The target is a PilZ domain-containing protein, and the binder is a nanobody (VHH).

Target sequence: MFTDDKRNFRRMQINTPAKLTTIEPIAGLNYNAECVDLSATGLSLHLDELLEPNSILLVHIDSTHPSIAPLDATAKVIRASKEDDGTITAGLEIIQFN

Starting nanobody: EVQLVESGGGVVQPGGSLRLSCAASGFTVSSAFLYWYRQAAGIERELIASIITDNYIKYVDSVKGRFTISRDNSENTMYLQMNSLRAEDTGLYYCAAIARRPGAPVYEGYMLYWGQGTLVTVSS

Here is the predicted structure of the unmutated complex.
């Protein structure tokens, strides 16, 4: 698949399930999401919940596919929006790999 | 089995100090996200301090400068040092952690665990 990523970092289109756990400001809520793309510094998600900007989350992606490395990271919500069609998206910055 | 056990609560005069301890078992505090909450009568449980990373320690405004959250990896214990205590600090204090149990399947993710609480009473 050809990606037209205009950001400074190379991103992979992966479309894989992700598990989220909130850390700050509210701890311990769990969400299921789809990770749409991933880079060394960030990721994009589709999910059913509008995330609060600047909140901190744990992101976990299992390695259920040979081309997808497992991810266990702490990330910060940089942007979040609800689209006109009801789709909810978020962009996250990776703070650390766990 | 994951356990968090608080201790160190008691009765203290205004302006006094207490140190609360939270002994952890079933996970290591060095790899967890650590929290102190409190609950006063008639009020919902309130997050007051957290360790997210070594460089991400946060406090609610009402305790900044008076309370210090910390951990001791060698004792697998977290602490809350409480100075300059006030009557409004009276309440039940809970430690909490987000952690993965050793040996748990990776896809289970992290879980939030709670202690049972230790009572702090600040009264003259």
């Amino acid at each position: 698949m050809f990606t037209d990523d205009k950001r400074n970092f190379r991103r992979m289109q992966i479309n894989t399930p992700a598990k989220l756990t909130t850390i700050e400001p509210i701890a311990g809520l769990n969400y299921n999401a789809e990770c749409v793309d991933l880079s060394a510094t960030g990721l994009s998600l589709h999910l059913d919940e509008l995330l609060e900007p600047n909140s901190i989350l744990l992101v976990h992606i299992d390695s259920t596919h040979p081309s997808i490395a497992p991810l266990d990271a702490t990330a910060k919500v940089i942007r979040a929006s609800k689209e006109d069609d009801g789709t909810i998206t978020a962009g996250l910055e990776i703070i650390q790999f766990n | 089995e994951v356990q968090l056990v608080e201790s160190g609560g008691g009765v203290v005069q205004p302006g006094g100090s207490l140190r609360l301890s939270c002994a952890a078992s079933g996970f290591t505090v060095s790899s967890a996200f650590l929290y102190w909450y409190r609950q006063a009568a008639g009020i919902e449980r309130e997050l007051i301090a957290s360790i997210i990373t070594d460089n991400y320690i946060k406090y609610v405004d009402s305790v900044k400068g008076r309370f210090t959250i910390s951990r001791d990896n060698s004792e697998n214990t977290m602490y809350l040092q409480m100075n300059s205590l006030r009557a409004e600090d009276t309440g039940l204090y809970y430690c909490a952690a987000i952690a993965r149990r050793p040996g748990a399947p990776v896809y289970e993710g992290y879980m939030l665990y709670w202690g049972q609480g230790t009572l702090v009473t600040v009264s003259s």

The site lies mostly on the target's strands, where hydrophobic Ile23, Ile56, Leu58 and Ile95 mix with polar or charged residues such as Lys19, Glu24 and His60. Ala27 sits in an adjoining loop. Numbering runs sequentially along each chain and follows no antibody scheme.

All structures here are predicted, and effects on binding are computed from them rather than measured. Each mutant is compared with its parent, the best design up to that point.

## Position 112

Q: How does phenylalanine in place of Leu112, in CDR3, affect binding strength?

A: Predicted binding strength decreases. Leu112 rests against the target's Ala27 and Gly28, whereas the mutant cannot be placed reliably. The ring may be too bulky there, though no contacts are available to confirm it. Leucine stays.

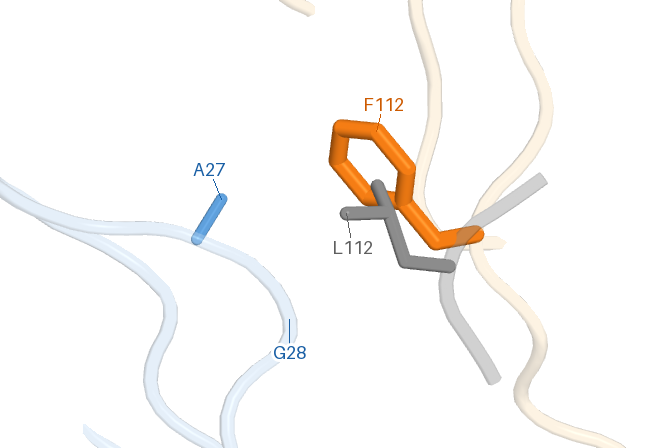
Phenylalanine in place of Leu112 near target Ala27 and Gly28, with the old side chain gray, the new one orange and target residues blue. Throughout, dashed lines are the polar contacts of just the one model drawn; the text follows the consensus of the predictions, so the two can differ.

## Position 50

Q: What does threonine in place of Ser50, in CDR2, do to binding?

A: It enhances predicted binding. Serine hydrogen-bonds to the target's Glu24, which threonine only grazes. However, binder Lys58 gains a salt bridge to Glu24, and binder Ile52 now packs against target Ile56, so the benefit may come through these neighbours. This mutant becomes the parent.

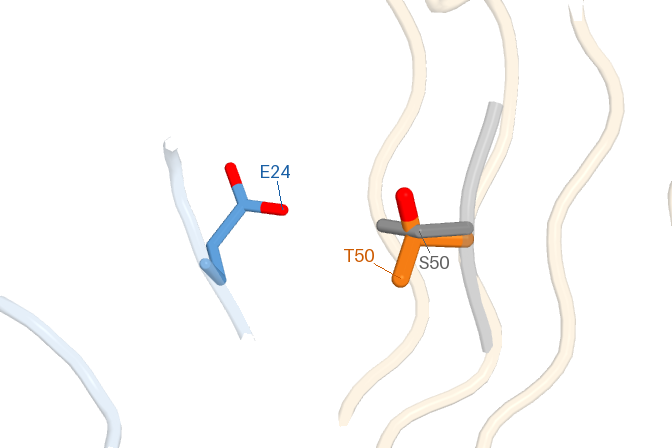
Threonine in place of Ser50, beside target Glu24.

## Position 33

Q: Would tryptophan in place of Phe33, in CDR1, help or hurt the interaction?

A: Hurt, by prediction. Phe33 lies against the target's hydrophobic Ile23 and Leu58, and with tryptophan no dependable bound arrangement emerges. The larger double ring plausibly does not fit. Phenylalanine is kept.

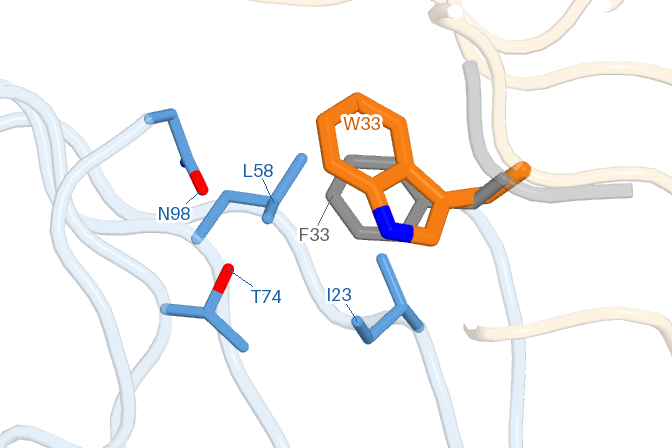
Tryptophan in place of Phe33, with target Ile23, Leu58 and Thr74.

## Position 53

Q: Does serine in place of Thr53, in CDR2, improve binding, or is it a liability?

A: Neither; it is predicted to be about neutral. Lacking threonine's methyl group, serine only brushes the target's Gln96, and binder Ile52 loses its packing against target Glu24. These contacts seem to matter little. The parent keeps threonine.

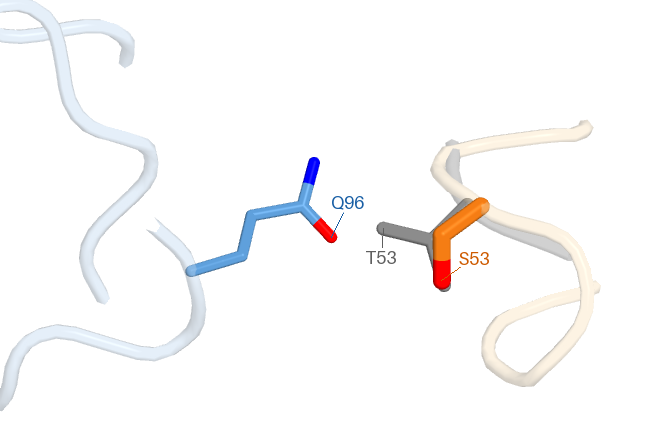
Serine in place of Thr53, beside target Gln96.

## Position 98

Q: Would phenylalanine in place of Ile98, in CDR3, hurt the binder's grip?

A: No, it is predicted to improve it greatly. Isoleucine contacts the target's Ile23 and Ala27, while phenylalanine spans Thr21, Ala27 and Gly28. A broad, flat ring probably suits the shallow surface that such small residues offer.

Elsewhere, the binder's framework Leu47 settles against target Glu24 and Pro25, and binder Lys58 hydrogen-bonds to the backbone of target Asn54. In exchange, binder Tyr35 gives up packing against target Ala27, as does binder Ile52 against target Ile23 and Glu24. Phe98 is carried forward.

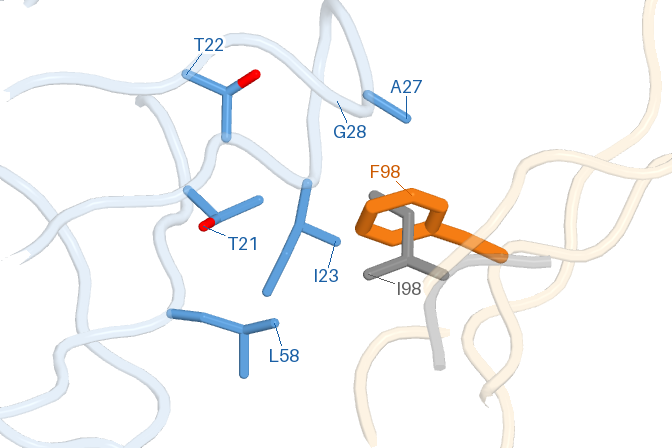
Phenylalanine in place of Ile98, with target Thr21, Ile23, Ala27 and Gly28.

## Position 107

Q: What does isoleucine in place of Tyr107, in CDR3, do to the interaction?

A: Nothing notable; the modelled interaction holds. Tyrosine leans on the target's His60, and isoleucine reaches both His60 and Lys19. Binder Val106 also meets His60, but binder Lys58 loses its hydrogen bond to target Asn54, so gains and losses may cancel. The parent is unchanged.

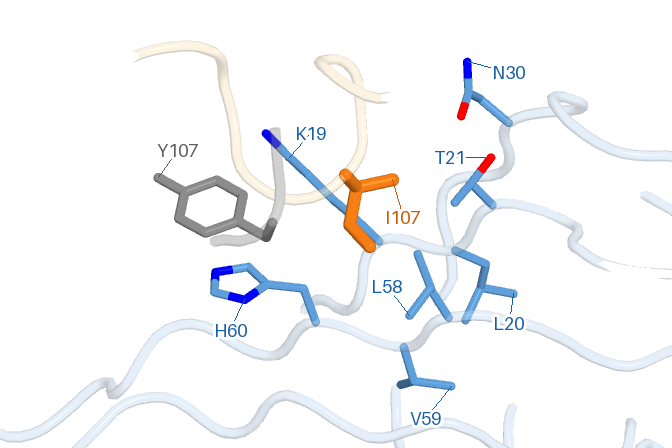
Isoleucine in place of Tyr107, with target Lys19, Thr21, Leu58 and His60.

## Position 98 again

Q: What is the impact of threonine in place of Phe98 on binding strength?

A: Predicted binding strength falls sharply. Threonine contacts the target's Ile23 instead of Thr21, Ala27 and Gly28, and is presumably too small to cover that patch. Binder Tyr35 regains target Ala27, while binder Lys58 loses its bond to target Asn54. Phe98 stays.

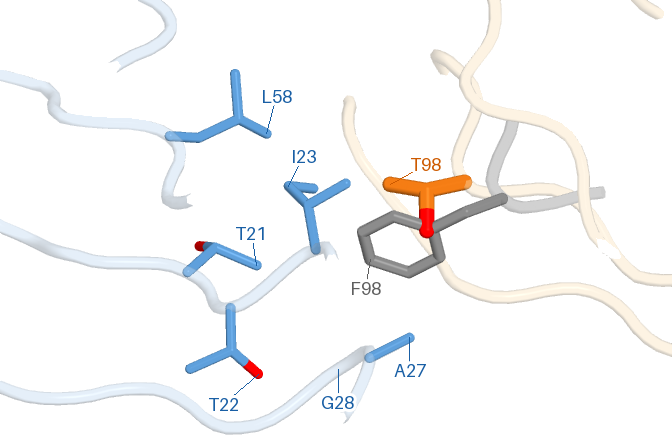
Threonine in place of Phe98, with target Thr21, Ile23, Ala27 and Gly28.

## Positions 29, 58 and 107

Q: What happens to binding with phenylalanine in place of Val29, arginine in place of Lys58 and isoleucine in place of Tyr107?

A: Together they enhance predicted binding. Position 29, in CDR1, makes no lasting target contact with either side chain. In CDR2, Arg58 keeps lysine's salt bridge to target Glu24 and its hydrogen bond to the Asn54 backbone, and adds packing against Ile56. Ile107 reaches target Lys19 as well as His60, and binder Thr50 gains a hydrogen bond to Glu24.

Ile107 is about neutral alone, but the other mutations are not tested separately, so the credit belongs to the combination. All three pass into the new parent.

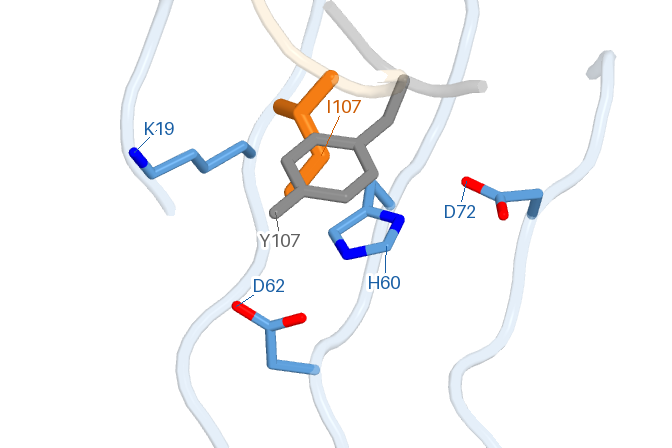
Isoleucine in place of Tyr107, with target Lys19, His60, Asp62 and Asp72.

## Position 56

Q: Would glutamine in place of Tyr56, in CDR2, help or hurt the interaction?

A: It is expected to hurt. Tyrosine's ring sits against the target's Ile95, which glutamine hardly reaches. A flexible, polar side chain is probably a poor partner for that hydrophobic spot. Binder Arg58 adds a hydrogen bond to target Asn54, but binder Thr50 loses its bond to target Glu24. Tyrosine stays.

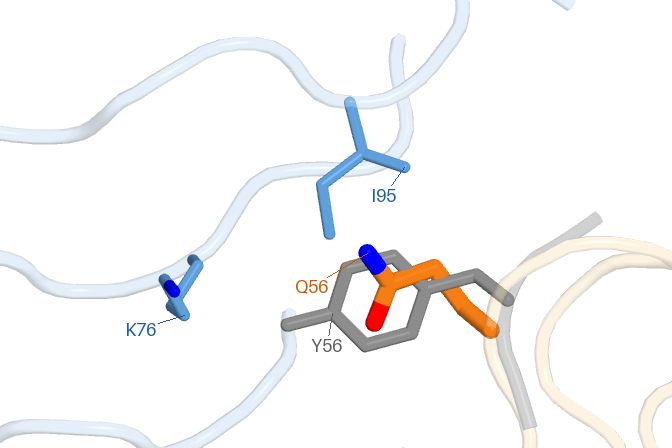
Glutamine in place of Tyr56, with target Lys76 and Ile95.

## Positions 50, 98 and 107

Q: Does combining serine in place of Thr50, leucine in place of Phe98 and tyrosine in place of Ile107 improve binding, or is it a liability?

A: It is a large predicted liability. Ser50 still hydrogen-bonds to target Glu24 but no longer packs against it. Leu98 contacts target Thr21 and Ile23, missing Ala27 and Gly28, and Tyr107 keeps target His60 but drops Lys19. Binder Arg58 also loses its Asn54 backbone bond and Ile56 packing on the target, although binder Tyr35 and Ile52 recover some contact.

Losing the ring at 98 is a likely contributor, but this mutant does not isolate it. The parent stands.

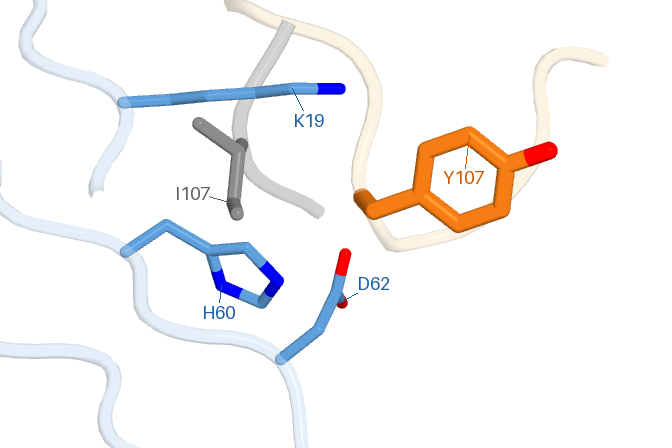
Tyrosine in place of Ile107 near target Lys19, His60 and Asp62, with the old binder laid onto the new pose.

## Position 110

Q: Would asparagine in place of Tyr110, in CDR3, hurt the binder's grip?

A: No, predicted binding holds about steady. Tyrosine packs against the target's Leu58, and the shorter asparagine only skims it. Meanwhile, binder Arg58 shifts its packing from target Glu24 to Asn54. This ring appears dispensable, though the parent retains it.

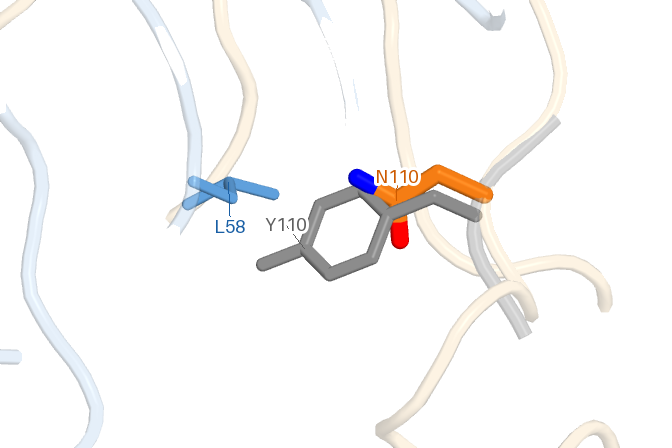
Asparagine in place of Tyr110, beside target Leu58.

## Position 56 again

Q: What does tryptophan in place of Tyr56 do to the interaction?

A: It loosens the modelled interaction. Both rings pack against the target's Ile95, so that contact does not explain the result. Binder Ile52 gains target Ile23 while binder Arg58 loses target Ile56, suggesting that the extra bulk may disturb neighbours. Tyrosine is kept.

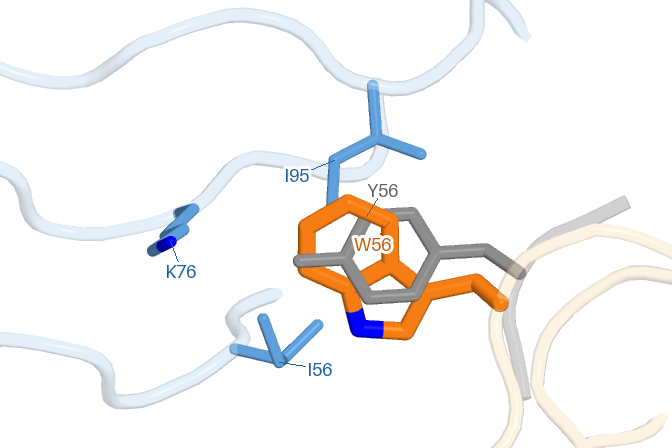
Tryptophan in place of Tyr56, with target Ile56, Lys76 and Ile95.

## Positions 98, 107 and 110

Q: How do isoleucine in place of Phe98, tyrosine in place of Ile107 and phenylalanine in place of Tyr110 affect binding strength?

A: Predicted binding strength drops steeply. In the parent, these CDR3 residues cover the target's Thr21, Ala27, Gly28, Lys19, His60 and Leu58. The mutant has no trustworthy placement from which to read new contacts. The single mutations at 98 point toward the missing ring, without clearing the other changes. None is kept.

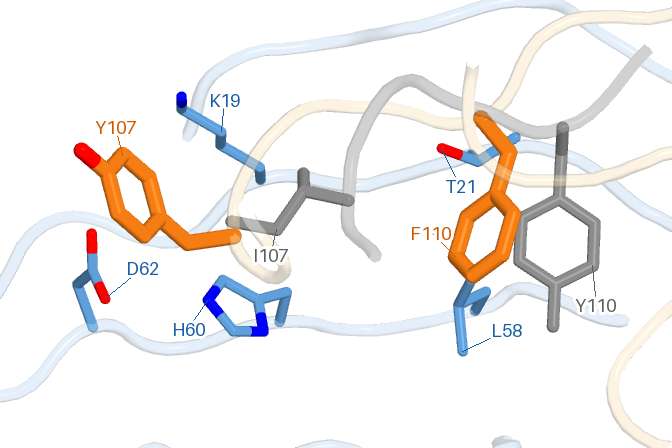
Tyrosine in place of Ile107 and phenylalanine in place of Tyr110, with target Lys19, Thr21, Leu58 and His60.

## Positions 56, 98 and 106

Q: What do glutamine in place of Tyr56, alanine in place of Phe98 and asparagine in place of Val106 do to binding?

A: They severely impair predicted binding, and the modelled complex becomes uncertain. The mutant lacks both the ring that meets target Ile95 and the ring over Thr21, Ala27 and Gly28. Val106, in CDR3, only grazes target Asp72 in the parent, so the lost rings are the likelier cause, though the effects cannot be separated. The parent stands.

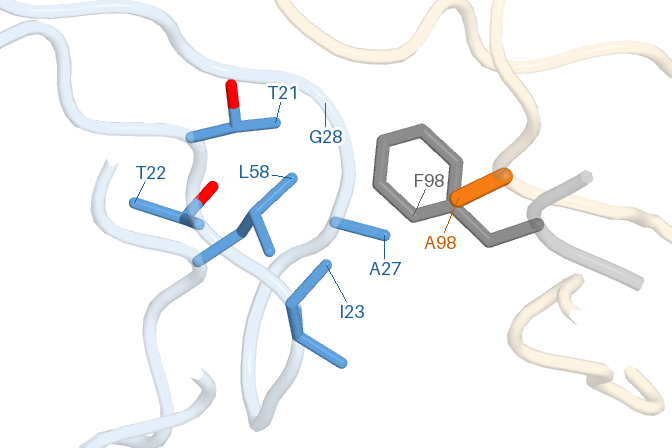
Alanine in place of Phe98, with target Thr21, Ile23, Ala27 and Gly28.

## Position 58

Q: Would threonine in place of Arg58 help or hurt the interaction?

A: Neither, really, in the prediction. Arginine's salt bridge to target Glu24 goes, along with its contacts to Asn54 and Ile56. Threonine still packs against Glu24 and hydrogen-bonds to it, while binder Tyr56 picks up target Ile56 and binder Val106 meets target His60. These contacts may compensate for the lost charge. Arginine stays.

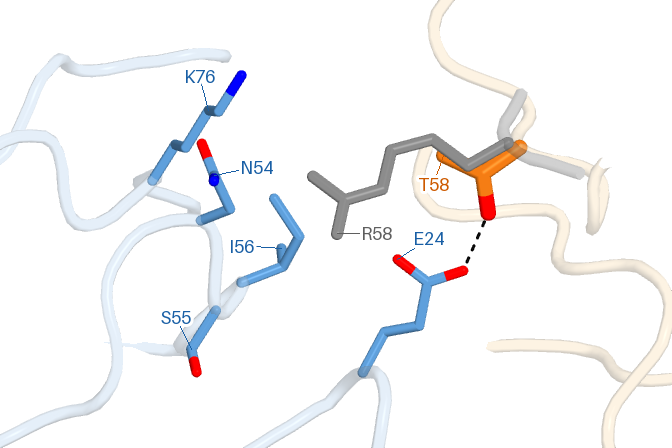
Threonine in place of Arg58, with target Glu24, Asn54 and Ile56.

## Positions 35, 58 and 106

Q: Do phenylalanine in place of Tyr35, asparagine in place of Arg58 and isoleucine in place of Val106 improve binding, or are they a liability?

A: They are a predicted liability. In CDR1, Phe35 lacks the hydroxyl that hydrogen-bonds to the backbone of target Ile23, and only brushes Ile23 and Ala27. Asn58 hydrogen-bonds to target Glu24 but gives up the salt bridge, Asn54 and Ile56. Ile106, like valine, makes only faint contact. Binder Tyr56 gains a hydrogen bond to target Lys76 and binder Phe98 reaches Ile23, while binder Leu47 leaves Glu24.

Because Asn58 behaves much like the tolerated threonine, the missing hydroxyl is a plausible but unproven cause. None of these mutations is kept.

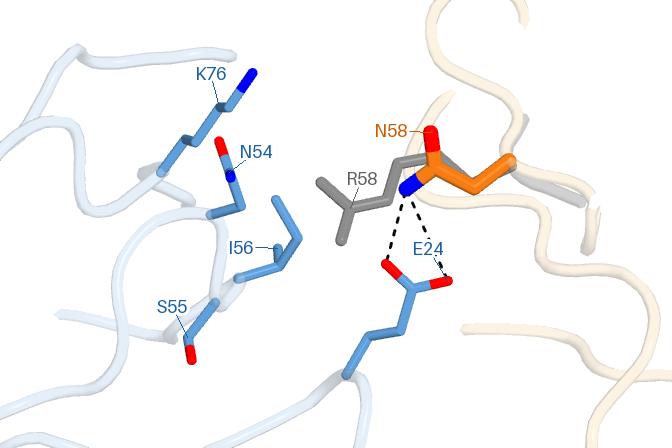
Asparagine in place of Arg58, with target Glu24, Asn54 and Ile56.

## Position 33 again

Q: Would glutamate in place of Phe33 hurt the binder's grip?

A: Yes, it is predicted to weaken binding greatly, and no convincing complex results. Glutamate would put a charge where the ring meets the target's Ile23 and Leu58, and burying it against these nonpolar side chains is probably costly. Phenylalanine stays.

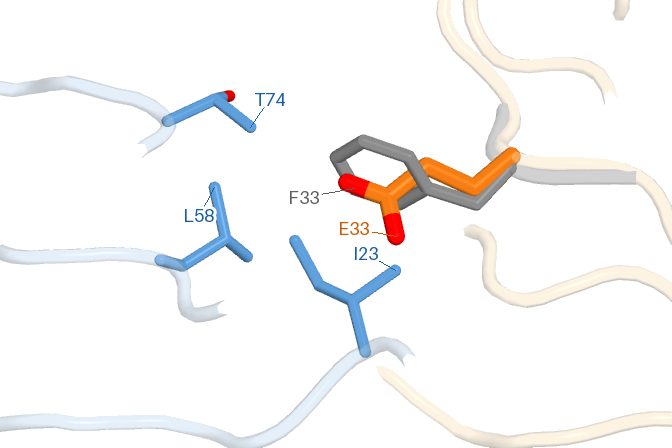
Glutamate in place of Phe33 near target Ile23, Leu58 and Thr74, with the mutant laid onto the parent's pose.

## What the target favors

The best design overall carries Phe29, Thr50, Arg58, Phe98 and Ile107. Its interface is modelled with confidence, and its predicted binding is far better than that of the starting nanobody.

Final sequence: EVQLVESGGGVVQPGGSLRLSCAASGFTFSSAFLYWYRQAAGIERELIATIITDNYIRYVDSVKGRFTISRDNSENTMYLQMNSLRAEDTGLYYCAAFARRPGAPVIEGYMLYWGQGTLVTVSS

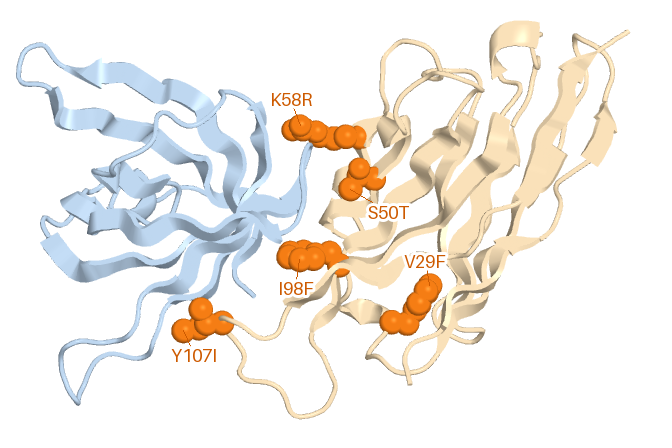
The whole final complex, with the target pale blue, the binder pale orange and side chains that differ from the start as orange spheres.

The predictions favor aromatic rings of the right size: binder Phe98 over the target's Thr21, Ala27 and Gly28, binder Phe33 against target Ile23 and Leu58, and binder Tyr56 against target Ile95. Around target Glu24, they favor threonine at binder position 50 and accept either arginine or threonine as a hydrogen-bond donor at 58. They also favor keeping binder Leu112 beside target Ala27 and, less certainly, the binder's Tyr35 hydroxyl for the target's Ile23 backbone.

Binder positions 53, 107 and 110 tolerate the single mutations tried. The predictions argue against smaller, nonaromatic side chains at 98, glutamine at 56, a negative charge at 33, and extra bulk at 33, 56 or 112.